Antibody replacements at the surface of a dihydrodipicolinate synthase family protein

Our target was a dihydrodipicolinate synthase family protein, or possibly one domain of it. The site combined a helical face, an exposed strand and neighbouring loops, and the binder was an antibody Fv. Nothing here rests on a binding experiment: every structure and outcome was computed.

The target sequence: MSAVRAGISGIMLPTVFPSLDHALPVLWDHVRRRPVRAAHRDFIRLCIGPGGGDGVAECLSRGGRWSVTLYIGDMTDWTAHPITITTRHAP

The starting antibody: VH: QVQLQQSGPRLVRPSQTLSLTCAISGDSISSDEILWSWIRQSPSRGLEWLGRTQYQSVFLNDYAVSVKSRITVNPDTSRNQFTLQLNSVTPEDTALYYCARLPPFPLFGEKDYWGQGTLVTVSS VL: QSALTQPASVSGSPGQSITISCTGTSSDFENLIAVSWYQQHPDKAPKVLLYDDSERASGVSSRFSGSKSGNTASLTISGLQAEDQADYHCSSLASPYRYVFGGGTKLTVL

Computed backbone of the complex, before any changes:
Amino acid sequence: MSAVRAGISGIMLPTVFPSLDHALPVLWDHVRRRPVRAAHRDFIRLCIGPGGGDGVAECLSRGGRWSVTLYIGDMTDWTAHPITITTRHAP
Amino acid sequence: QVQLQQSGPRLVRPSQTLSLTCAISGDSISSDEILWSWIRQSPSRGLEWLGRTQYQSVFLNDYAVSVKSRITVNPDTSRNQFTLQLNSVTPEDTALYYCARLPPFPLFGEKDYWGQGTLVTVSS
Amino acid sequence: QSALTQPASVSGSPGQSITISCTGTSSDFENLIAVSWYQQHPDKAPKVLLYDDSERASGVSSRFSGSKSGNTASLTISGLQAEDQADYHCSSLASPYRYVFGGGTKLTVL
């Protein structure tokens, strides 16, 4: 229900969305196309992909800042990109 | 060096509450995203994840469906520990109980850490 | 009911190879996520052997290898040795931040 601010470091600038339901598909679209190890992509999908988001919603409902780190690349050559979601008015 | 030290009674009577404590050294219970978990093991069911608490600016709890009506995991930041409370126990709750520090996603060699285990017997 | 099914026991002679399977049992496990394998000797806590489906933990012999296809993961131990006699457990993520374990497999070295 509440507006959220969501971003992916180095990939998607922080953006305000009307609700979590609006933010998740946009975040997932950025992730699913990246060269990510299959198991890691599946983990991120469970967090924010289709059918996901319950853990994010619970965290936000308690006033928390939800995050998970996206790793792009492989075991020897990767970059780290924190995904962060907060309520729009979080400090 | 991360270490988890368990404590609590080893004998509990049916219908009572099982309570165990896991004290953390070498890390903080407020470490971001870490899954501070309770896992039990019995010959009939093997390893069974029971639940966890996790810090993401607030503590978020989650529990296995099989026990969620009876279980509470409580973080205690002042003592750097977390507890398991399992209500209304029966002999089927007899098991070796472990606390564990589990990573949110095991990548790049990040390790889990387990307590020493506490064998809890539920019997009259 | 375990969400992941393992054989209750397997056995092999020294020098042989054995494989332990770990299979998802419901639609929630059509694809296993971030499979780990644990070795547990008597009276000790489980130790991570493999993670991220097939990566070996530090200090683990290359005799241990892992694979995953769809809802099934496999641990293979080649060149079986007496000290490999132990219990072996698989795990997967059921949802973000929720681990599930298989029922465990007792390996006997004959």

Residues are numbered sequentially along each chain, not by an antibody scheme. At the start, heavy-chain CDR-H1 and CDR-H2 met the target around R65 and S67, while CDR-H3 reached target F43, Y71 and W78. Light-chain loops covered the helix bearing target F43 and L46 and paired with target R37. Each variant was made from the best design so far, which we will call the working design.

We begin with heavy-chain F59->L, for which predicted binding was weaker. This CDR-H2 phenylalanine had only grazed target R62, and leucine made no lasting contact. So small a change at the interface did not readily explain the loss.

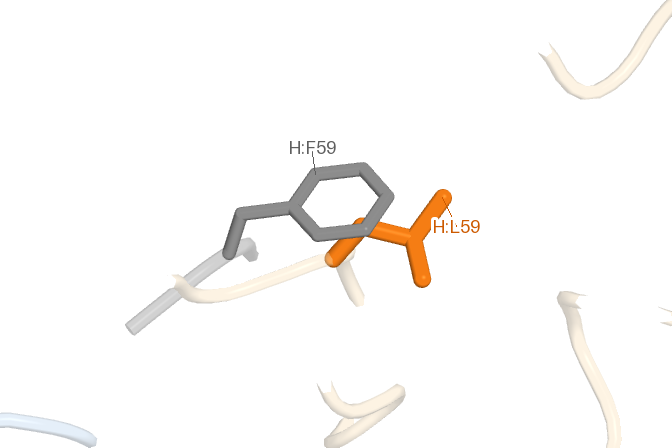
Heavy-chain F59->L, with the old side chain gray and the new one orange; target residues, blue in these views, are too distant to appear here. In every panel, a dashed line is a polar contact in that particular model; some don't hold up in repeat predictions, and the text doesn't count them.

Heavy-chain L107->D with light-chain E55->K/L93->G was predicted to be severely damaging, and no reliable binding arrangement emerged. The leucines had rested against target Y71 and F43, respectively, and the glutamate had formed a salt bridge with target R37. Losing hydrophobic cover and reversing a charge could both have contributed.

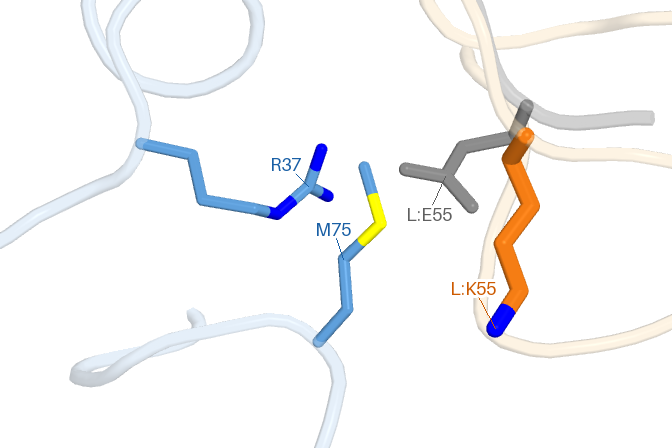
Light-chain E55->K beside target R37 and M75.

With heavy-chain F59->N alone, predicted binding was much weaker, and the antibody could not be placed with confidence. Since the phenylalanine hardly met target R62, we can only infer an indirect role, perhaps in supporting the shape of CDR-H2.

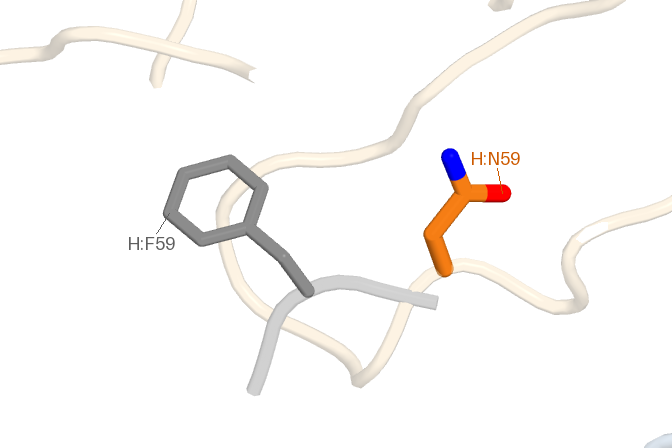
Heavy-chain F59->N laid onto the earlier design's pose, with no target residue near enough to draw.

Heavy-chain E33->Q was predicted to be advantageous, and it entered the working design. In CDR-H1, glutamate had hydrogen-bonded to target S67; glutamine bonded to that residue's backbone. An amide can donate as well as accept hydrogen bonds and costs less to bury than a charge, which may have suited this strand.

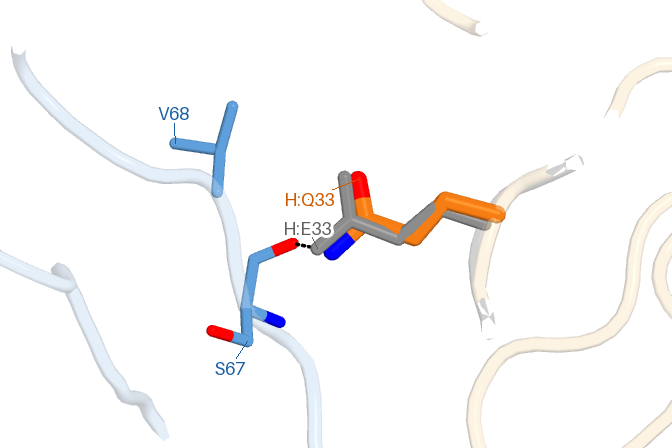
Heavy-chain E33->Q beside target S67 and V68.

Next came heavy-chain S57->L/F59->W with light-chain D52->L, and predicted binding was far weaker. In the working design, the two heavy-chain residues had hydrogen-bonded to target R65 and R62, the phenylalanine through its backbone, and the aspartate had paired with target R37. Leucine could not supply that salt bridge, but without a dependable complex or separate variants we cannot divide the blame.

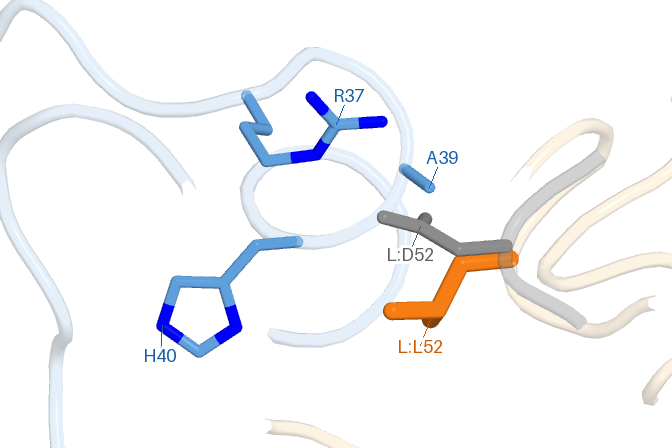
Light-chain D52->L near target R37, A39 and H40.

Combining heavy-chain F59->D/L107->Y with light-chain A34->M was predicted to be very damaging. The original residues had lain by target R62, Y71 and A39, respectively, and the new ones could not be located reliably. A polar residue at heavy-chain 59 echoed the earlier asparagine, although any of the three replacements might have mattered.

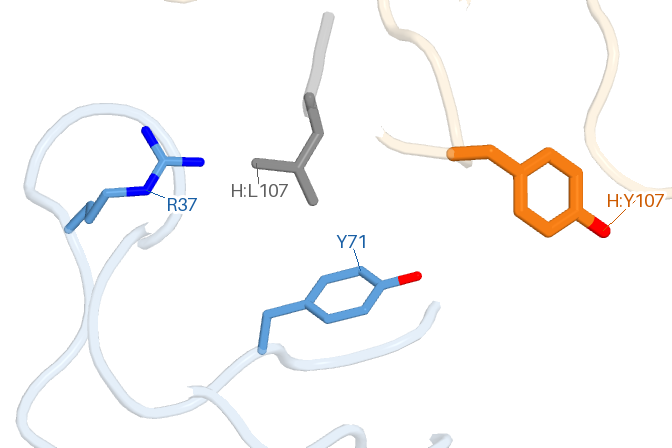
Heavy-chain L107->Y laid onto the earlier design's pose, near target R37 and Y71.

Light-chain I33->V was predicted to be tolerated, with no clear gain, so the working design kept isoleucine. Both side chains sat against target D42 and L46, suggesting that CDR-L1 could spare a methyl group here. A salt bridge also appeared between light-chain K68 and target D42, without evident net benefit.

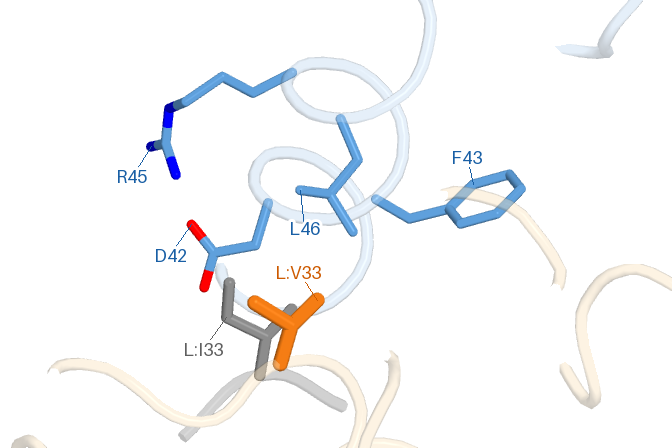
Light-chain I33->V facing target D42, F43, R45 and L46.

For heavy-chain Q56->Y with light-chain D52->L/L93->S, predicted binding was much weaker, and the modelled complex was uncertain. The glutamine had bonded to the backbone of target S67, the aspartate had paired with target R37, and the leucine had covered target F43 and L46. Disturbing all three regions at once was probably too much.

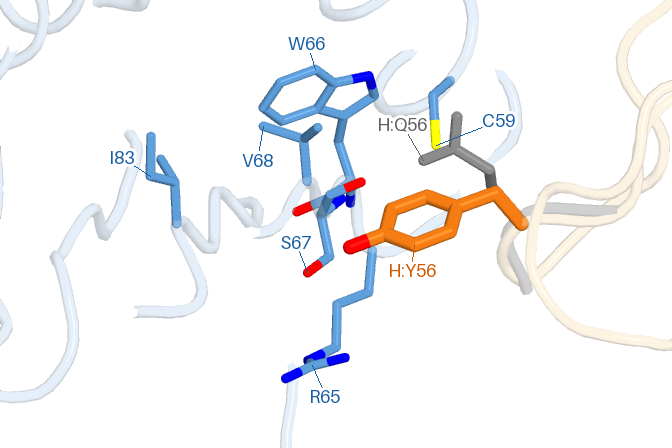
Heavy-chain Q56->Y laid onto the earlier design's pose, near target R65, W66, S67 and V68.

Heavy-chain F59->V with light-chain D52->Y/D53->S was predicted to be strongly damaging. Valine lost the backbone hydrogen bond to target R62. In CDR-L2, tyrosine exchanged the salt bridge to target R37 for contact with target A39, which the serine no longer reached. Heavy-chain Q56 gained contact with target W66, but the new packing apparently did not repay the losses.

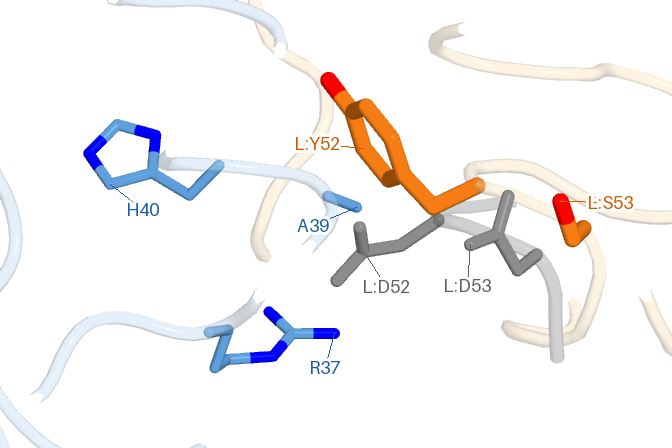
Light-chain D52->Y/D53->S beside target R37, A39 and H40.

Heavy-chain L107->P with light-chain I33->V/A34->G left predicted binding essentially unchanged and was not carried forward. Proline gave up the leucine's contact with target Y71, but neighbouring heavy-chain P106 settled against target H40 and Y71, perhaps compensating. Valine still met target D42 and L46, glycine lost a marginal contact with target A39, and light-chain D53 came close to the like charge of target D42.

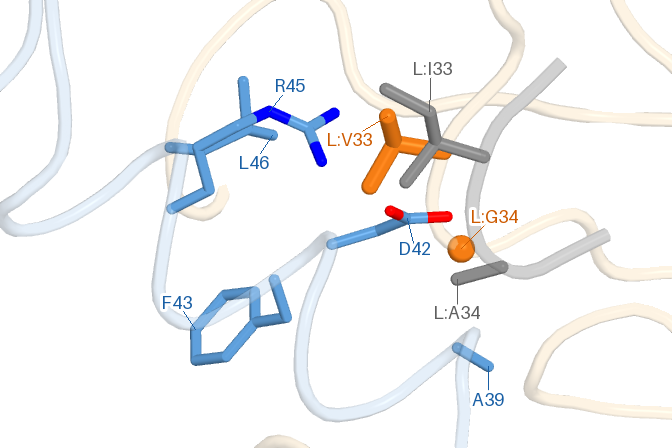
Light-chain I33->V/A34->G along target A39, D42, F43 and L46.

With heavy-chain F105->P, predicted binding was stronger, and this became the working design. The phenylalanine had touched target H40, F43 and Y71; proline kept only F43. Meanwhile, heavy-chain P106 took up target Y71, and light-chain K68 paired with target D42. Why would a smaller residue help? Proline restricts the backbone, so it may have held CDR-H3 in a suitable shape.

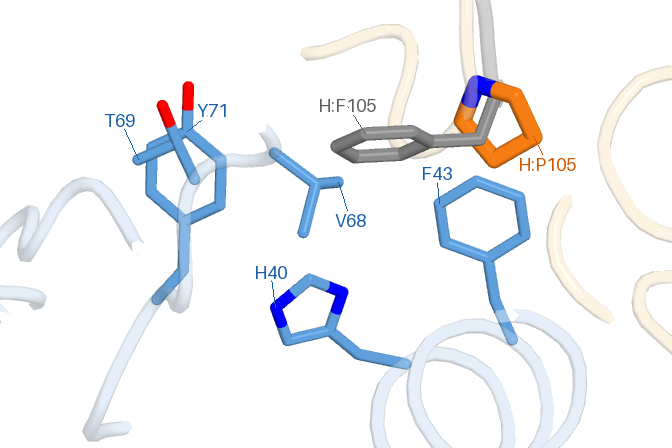
Heavy-chain F105->P among target H40, F43, V68 and Y71.

Further along that loop, heavy-chain F108->P was predicted to be damaging. The phenylalanine had nestled among target Y71, M75 and W78, whereas proline reached only M75 and W78. Heavy-chain L107 picked up target Y71, yet this aromatic and sulfur-containing patch seemed better served by the large ring.

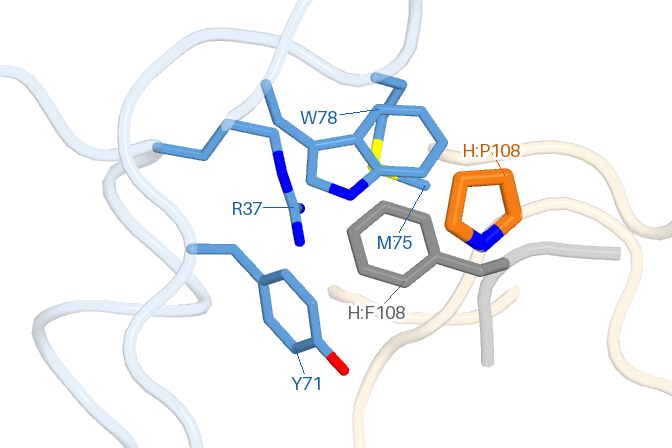
Heavy-chain F108->P among target R37, Y71, M75 and W78.

Heavy-chain P105->W gave weaker predicted binding. Tryptophan retained the contact with target F43 and added target A39 and H40. Both aromatic residues tried here had thus touched more of the target and fared worse than proline, consistent with loop shape mattering more than bulk.

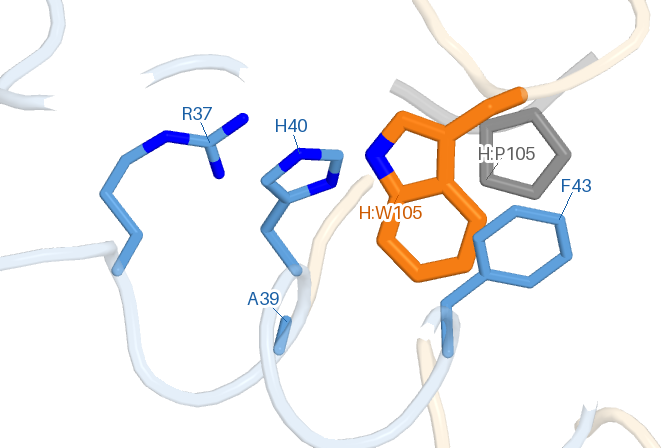
Heavy-chain P105->W near target R37, A39, H40 and F43.

Heavy-chain Q33->L was predicted to be tolerated, and glutamine stayed. Leucine lost the hydrogen bond and merely brushed target S67, while heavy-chain Q56 and S57 gained contacts with target W66 and R65. Those gains may have compensated, or the earlier benefit of glutamine may have come mainly from removing a charge.

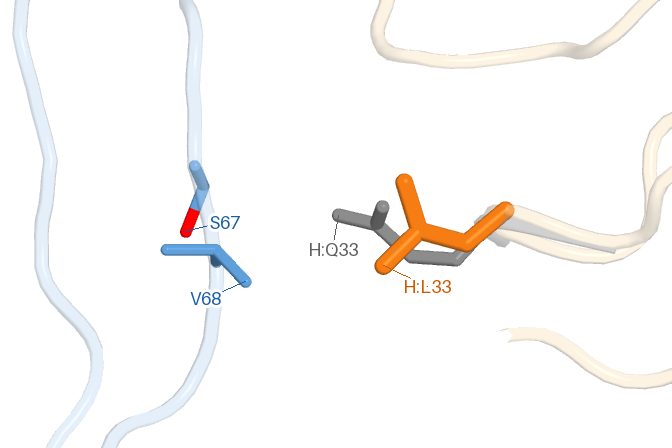
Heavy-chain Q33->L beside target S67 and V68.

Predicted binding for light-chain I33->L was weaker. Leucine still lay against target D42 and L46, but light-chain L93 lost its hold on target F43. Isoleucine and valine both branch close to the backbone, and that shape may have fitted better among the surrounding loops.

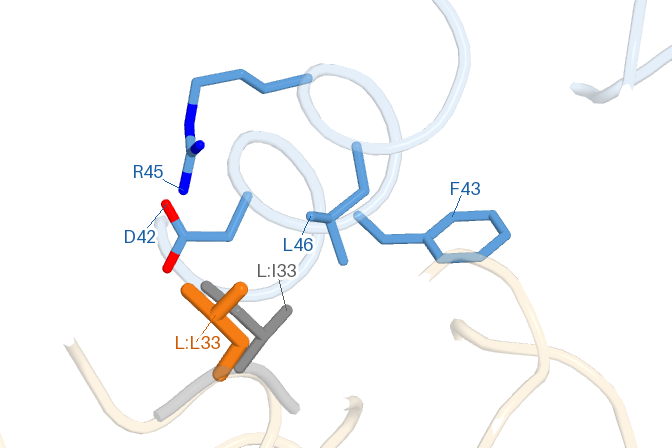
Light-chain I33->L facing target D42, F43, R45 and L46.

Heavy-chain Q56->N/F59->M with light-chain A34->L was predicted to be advantageous, and all three joined the working design. Asparagine preserved the bond to the backbone of target S67 and added contact with target W66. Methionine, like phenylalanine, only skimmed target R62. Where alanine had made no stable contact, leucine reached target A39, D42 and F43. Elsewhere, heavy-chain S57 leaned onto target R65, and light-chain I33 let go of target D42. Filling space beside the helix was a plausible benefit, but none of these replacements was tested alone.

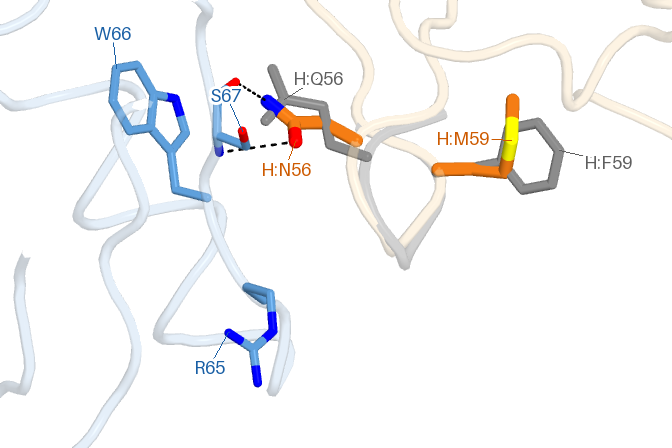
Heavy-chain Q56->N/F59->M beside target R65, W66 and S67.

Light-chain L93->V left predicted binding about the same, so leucine remained. In CDR-L3, leucine had covered target F43 and L46, while the shorter valine just reached L46. Light-chain I33 regained target D42, and light-chain L34 may have made extra cover on target F43 less necessary.

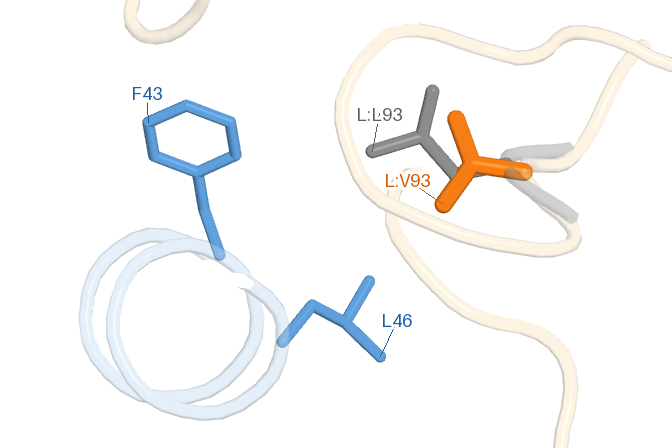
Light-chain L93->V beside target F43 and L46.

The best design overall carried heavy-chain E33->Q/Q56->N/F59->M/F105->P and light-chain A34->L. Its predicted binding was far stronger than that of the starting antibody, and its interface was modelled with confidence.

Its sequence: VH: QVQLQQSGPRLVRPSQTLSLTCAISGDSISSDQILWSWIRQSPSRGLEWLGRTQYNSVMLNDYAVSVKSRITVNPDTSRNQFTLQLNSVTPEDTALYYCARLPPPPLFGEKDYWGQGTLVTVSS VL: QSALTQPASVSGSPGQSITISCTGTSSDFENLILVSWYQQHPDKAPKVLLYDDSERASGVSSRFSGSKSGNTASLTISGLQAEDQADYHCSSLASPYRYVFGGGTKLTVL

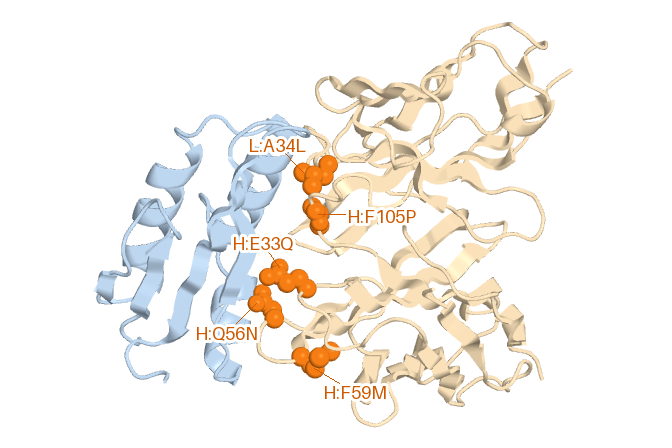
The whole final complex, with the target pale blue, the antibody pale orange and the side chains that differ from the start as orange spheres.

So what did this target want from a binder? On the helical face, the predictions favored hydrophobic cover over target A39, F43 and L46, supplied by light-chain I33, L34, L93, P96 and Y97. Valine was acceptable at light-chain 33 or 93. In CDR-H3, they favored proline at heavy-chain 105, with heavy-chain P106 against target H40 and Y71 and the ring of heavy-chain F108 among target Y71, M75 and W78.

Along the strand, the predictions favored an uncharged residue at heavy-chain 33, with heavy-chain N56 and S57 hydrogen-bonding to the target backbone. Heavy-chain 59 did best as phenylalanine or, alongside other replacements, methionine. Light-chain D52 kept its salt bridge to target R37, and every variant that replaced it fared much worse, although each carried other changes too.

The replacements to avoid, on these predictions, were leucine and especially asparagine at heavy-chain 59, a large aromatic residue at heavy-chain 105, proline at heavy-chain 108 and leucine at light-chain 33.